# Minibinder substitutions against a Burkholderiaceae TUDOR domain protein

The target was the hypervirulence associated protein TUDOR domain-containing protein from Burkholderiaceae.

Target sequence: MNQRLKPHDPVAWQTPQGETHGQVTRVIKHATTVRGRHVAASPEAPSYEVQSAKSGKHAVHRASALHKRSGR

Starting binder: HLSLQQIFFLAMREFLRENPEKAKAVDPDGDASGVEFTARDVFAFADIFSRHLRREGVRRRESLREVAERAGITRPISVDDLMEIFMR

All structures and binding outcomes here were computed predictions, not assay results.

## The loop at position 78 and the first helix

The first candidate carried S78Y, at a binder loop serine with no steady target contact. The substitution left the predicted hold on the target tighter than the starting design's. Tyr78 lay against target Arg37, probably because its ring could reach a side chain that serine could not. This candidate became the parent, the base for further substitutions.

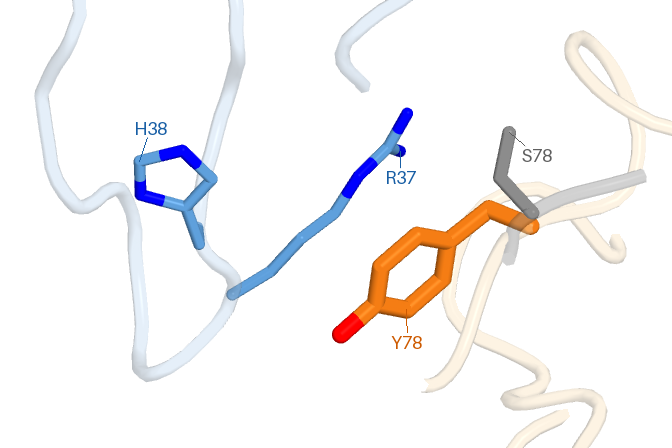
S78Y near target Arg37 and His38, with the old side chain gray, the new one orange and target residues blue. Here and below, any dashes link polar atoms that lie close in one sampled model; a bond that most other predictions lack is treated as absent in the text.

F9P replaced a first-helix phenylalanine that rested on target Gln14, Thr15 and Pro16. The modelled interaction lost a great deal of strength against the parent. No reliable bound arrangement emerged. Proline removed the aromatic ring and may also have distorted the helix.

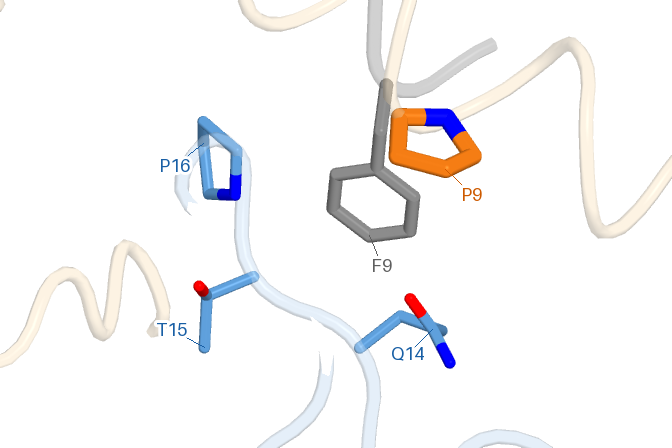
F9P beside target Gln14, Thr15 and Pro16.

F9Y added a hydroxyl to the same ring over target Gln14, Thr15 and Pro16. The result was predicted to be a poorer binder than the parent. Tyr9 touched the same residues, so the contacts did not explain the loss. Partly burying a polar hydroxyl was one possible cost.

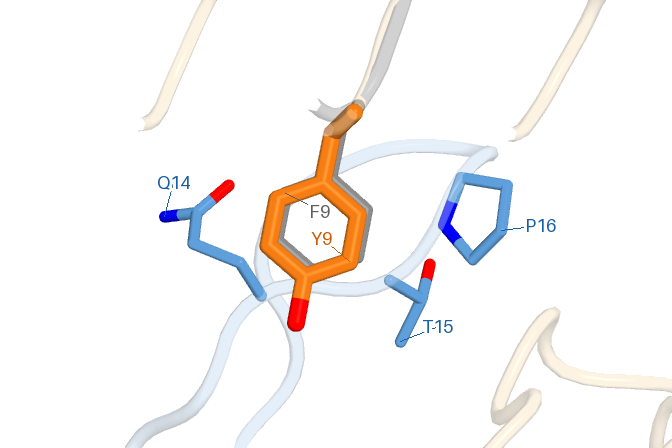
F9Y beside target Gln14, Thr15 and Pro16.

## Around target Pro16 and His61, and the third helix

A32G and D80Q came together. Binder Ala32, in a loop, touched target Pro16, while fifth-helix Asp80 lay against target His61 and Arg62, hydrogen bonding to the histidine and to the arginine's backbone. Relative to the parent, the candidate was predicted to bind far worse. It could not be placed reliably on the target. A floppier loop or disrupted hydrogen bonds could have been responsible, but neither substitution was tested alone.

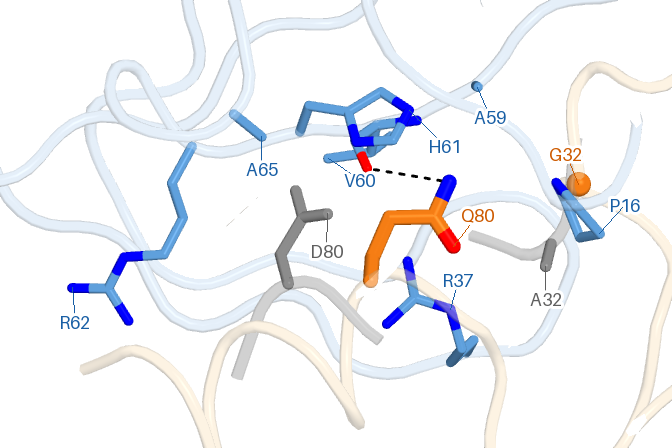
D80Q and A32G, with target residues including Pro16, His61 and Arg62.

L16W enlarged a first-helix leucine that touched target Pro16. The computed verdict against the parent was detrimental. There was no dependable model of the complex to inspect, though tryptophan may have been too bulky among the side chains gathered around that proline.

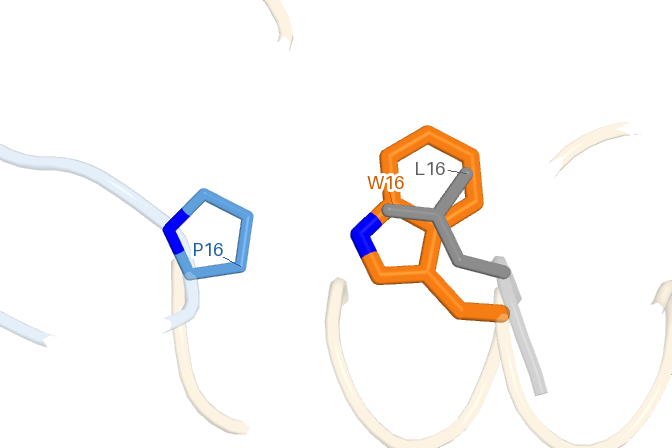
L16W beside target Pro16.

S50A changed a third-helix serine with no consistent target contact. Predicted recognition of the target was intact, about level with the parent's. Ala50 made no steady contact either, which likely explained the indifference, although binder Asp29 now touched target Lys54. The substitution was not carried forward.

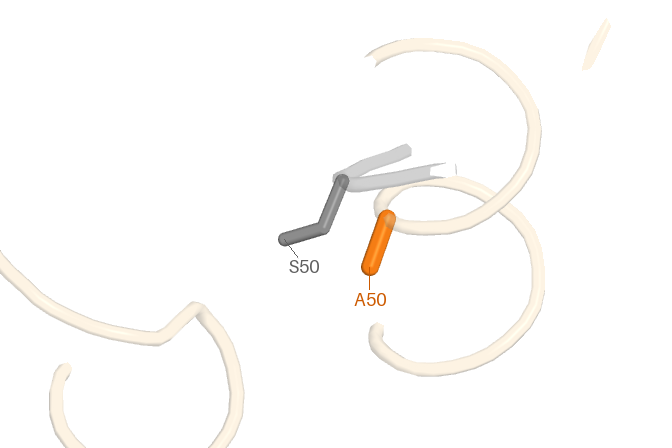
S50A, with no target residue near enough to draw.

F9V put a small branched side chain in place of the ring spanning target Gln14, Thr15 and Pro16. It left the modelled hold looser than the parent's. Val9 reached only Pro16, and binder Met12 lost its contact with that proline. New packing of binder Arg13 on target Pro16 and binder Asp31 on target Trp13 apparently did not make up for the ring.

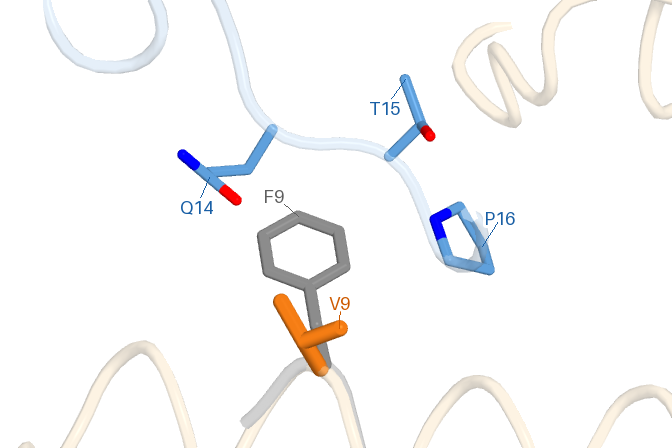
F9V beside target Gln14, Thr15 and Pro16.

## The loops facing target Lys57 and Arg37

D27L replaced a loop aspartate that only grazed target Lys57 and His58. The predicted interaction gained a great deal of strength over the parent. Leu27 settled against Lys57, plausibly along the lysine's hydrocarbon stem. Nearby, binder Pro28 met target Ser55, and binder Asp29 traded its hydrogen bond to Ser55 for bonding and packing with target Thr20. Binder Gly30 lost its backbone hydrogen bond to target Thr15. The benefit may therefore have come from reseating the whole loop. The new parent carried D27L and S78Y.

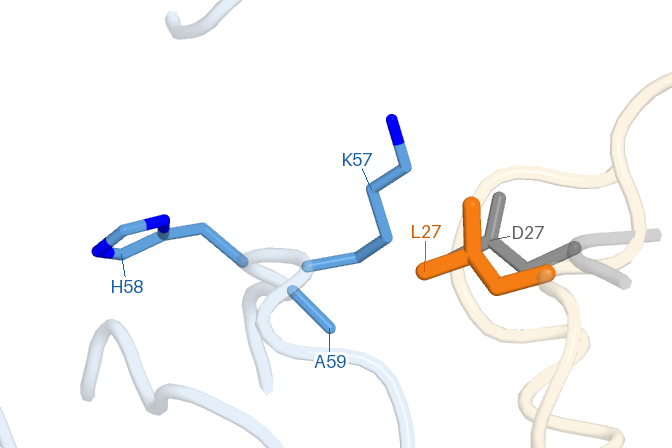
D27L near target Lys57, His58 and Ala59.

Y78S removed the tyrosine lying against target Arg37. This made a likely poorer binder than the parent, according to the prediction. The restored serine only brushed Arg37, suggesting that the ring still contributed after the other loop had changed.

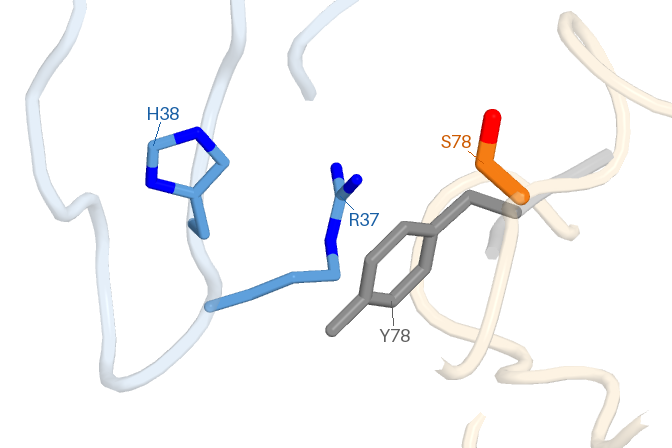
Y78S near target Arg37 and His38.

L27F exchanged the leucine on target Lys57 for an aromatic residue. Relative to the parent, it was expected to bind worse. Phe27 still touched Lys57, so the contacts offered no explanation. Leucine's smaller, branched shape perhaps suited the loop better.

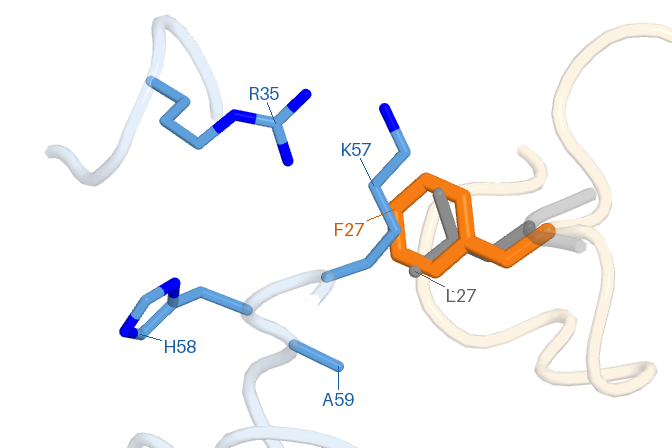
L27F near target Arg35, Lys57, His58 and Ala59.

## The first helix and the loop facing target Thr15 to Thr20

M12L and M87L were introduced together. Binder Met12, in the first helix, touched target Pro16, while Met87, in the fifth, had no steady target contact. The computed verdict against the parent was beneficial. Leu12 kept the proline contact, Leu87 gained none, and binder Leu27 lost its packing on target Lys57. These contacts did not account for the gain, and neither substitution could be credited alone. Both joined D27L and S78Y in the new parent.

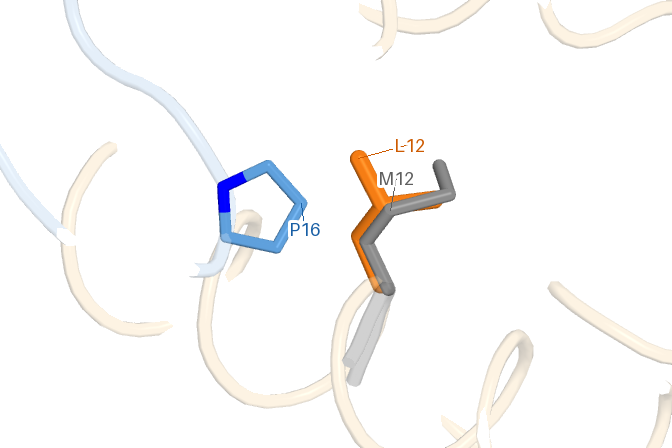
M12L beside target Pro16.

G30D added a charged side chain at a loop glycine that skimmed target Thr15, Pro16 and Gln17. Predicted recognition was far poorer than the parent's. Asp30 made a backbone hydrogen bond to Thr15, and binder Glu84 gained a salt bridge with target Arg62. However, binder Pro28 left target Ser55, and binder Asp29 lost its bonding and packing with target Thr20. Glycine's flexibility or small size probably permitted the loop arrangement that had arrived with D27L.

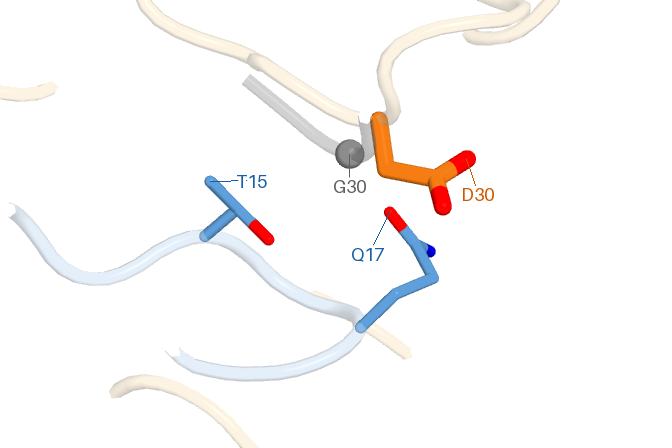
G30D near target Thr15 and Gln17.

L12M and Y78S restored two starting residues, replacing the leucine on target Pro16 and the tyrosine on target Arg37. Together they left the predicted hold looser than the parent's. Met12 still touched Pro16, but Ser78 had no stable contact. A backbone hydrogen bond to Arg37 shifted from binder Ser33 to Gly34, and binder Glu84 stopped packing against target Arg62. Y78S had already been unfavorable alone, so the part played by L12M remained uncertain.

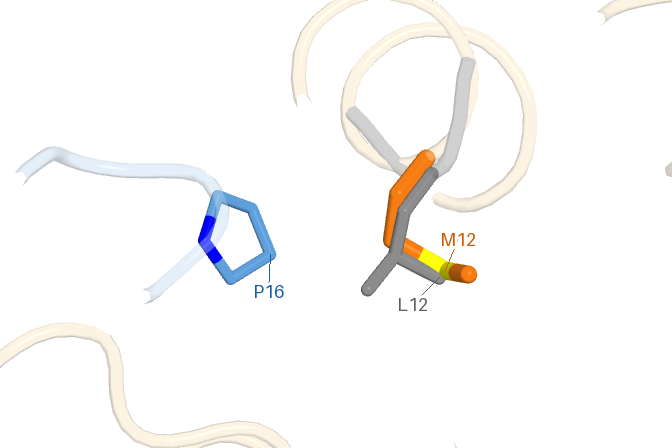
L12M beside target Pro16.

L12N swapped the leucine against target Pro16 for a polar residue of similar size. The modelled interaction lost strength against the parent. Asn12 retained the contact, leaving the reason to inference: an amide was probably a poorer partner for the nonpolar proline ring.

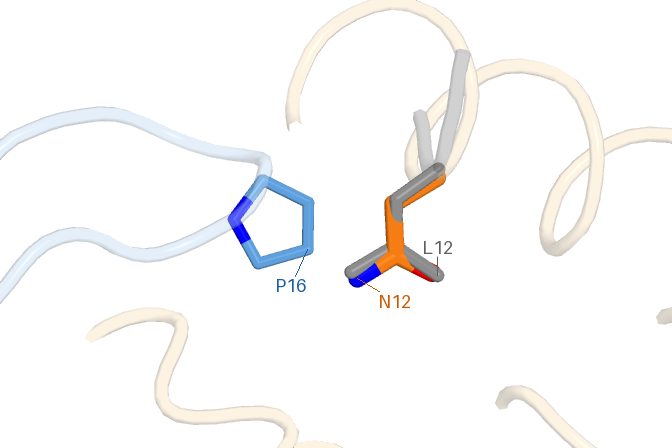
L12N beside target Pro16.

D29Y replaced the loop aspartate that hydrogen bonded to target Thr20 and Ser52 and nestled against Thr20, Lys54 and Ser55. The prediction was a far poorer binder than the parent. Tyr29 instead bonded to the backbone of target Val34 and Arg35 and lay on Arg35. Binder Gln5, Leu27 and Asp31 gained contacts with target Gln14, Lys57 and Thr15, respectively, while binder Pro28, Ser33 and Glu84 lost theirs with target Ser55, His61 and Arg62. The large ring apparently could not fit the aspartate's polar site, and the binder shifted.

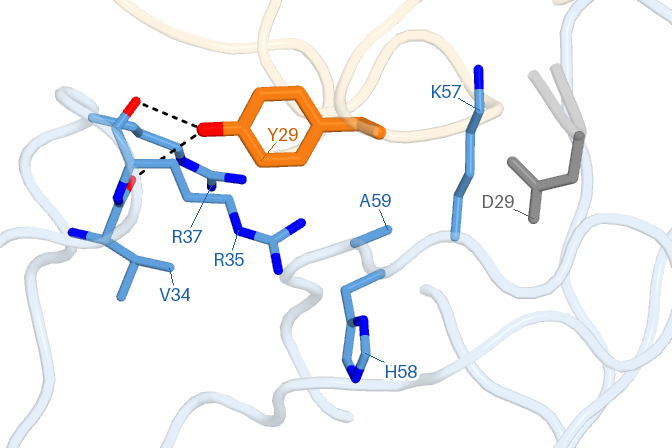
D29Y, with the old binder laid onto the new pose, near target residues including Val34, Arg35 and Lys57.

F9V was tried on the current parent, whose Phe9 still covered target Gln14, Thr15 and Pro16. Relative to that parent, it was predicted to bind far worse. Val9 again reached only Pro16, suggesting that the accumulated substitutions had not relieved the need for a broad ring.

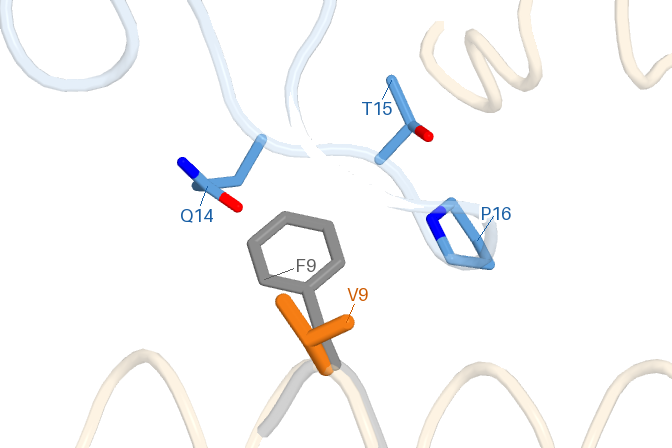
F9V beside target Gln14, Thr15 and Pro16.

## The whole interface

The best design carried M12L, D27L, S78Y and M87L. It was predicted to bind far better than the starting design, with a confidently modelled interface.

Final binder: HLSLQQIFFLALREFLRENPEKAKAVLPDGDASGVEFTARDVFAFADIFSRHLRREGVRRRESLREVAERAGITRPIYVDDLMEIFLR

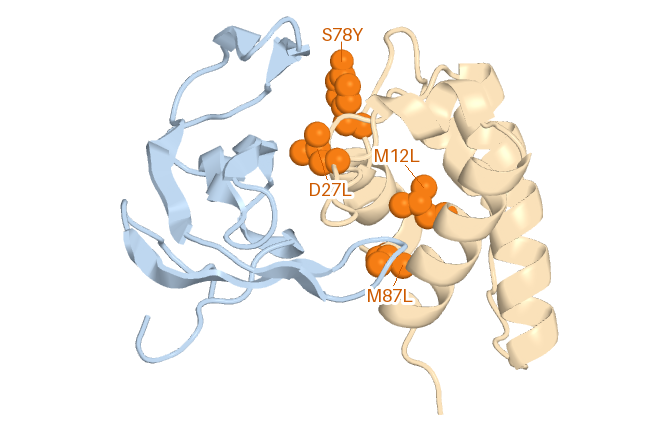
The final complex, with the target pale blue, the binder pale orange and side chains differing from the start as orange spheres.

The predictions favored a largely nonpolar cradle for target Pro16, formed by binder Phe9, Leu12, Arg13, Leu16 and Ala32. Position 9 did best with phenylalanine, which also covered target Gln14 and Thr15, rather than tyrosine, valine or proline. Leucine was preferred to polar asparagine at 12 and bulky tryptophan at 16.

In the binder's loops, they favored leucine over aspartate or phenylalanine at 27, a compact aspartate at 29 for target Thr20 and Ser52, glycine at 30, and a tyrosine ring at 78 for target Arg37. Tyrosine at 29 and aspartate at 30 were both choices to avoid.

Acidic binder residues completed the modelled interface: Asp31 bonded to target Trp13 and His61, while Asp80, Asp81 and Glu84 engaged the target's His61, Arg62 and Ser64 patch. None was varied alone, so the case for keeping them rested mainly on their predicted contacts.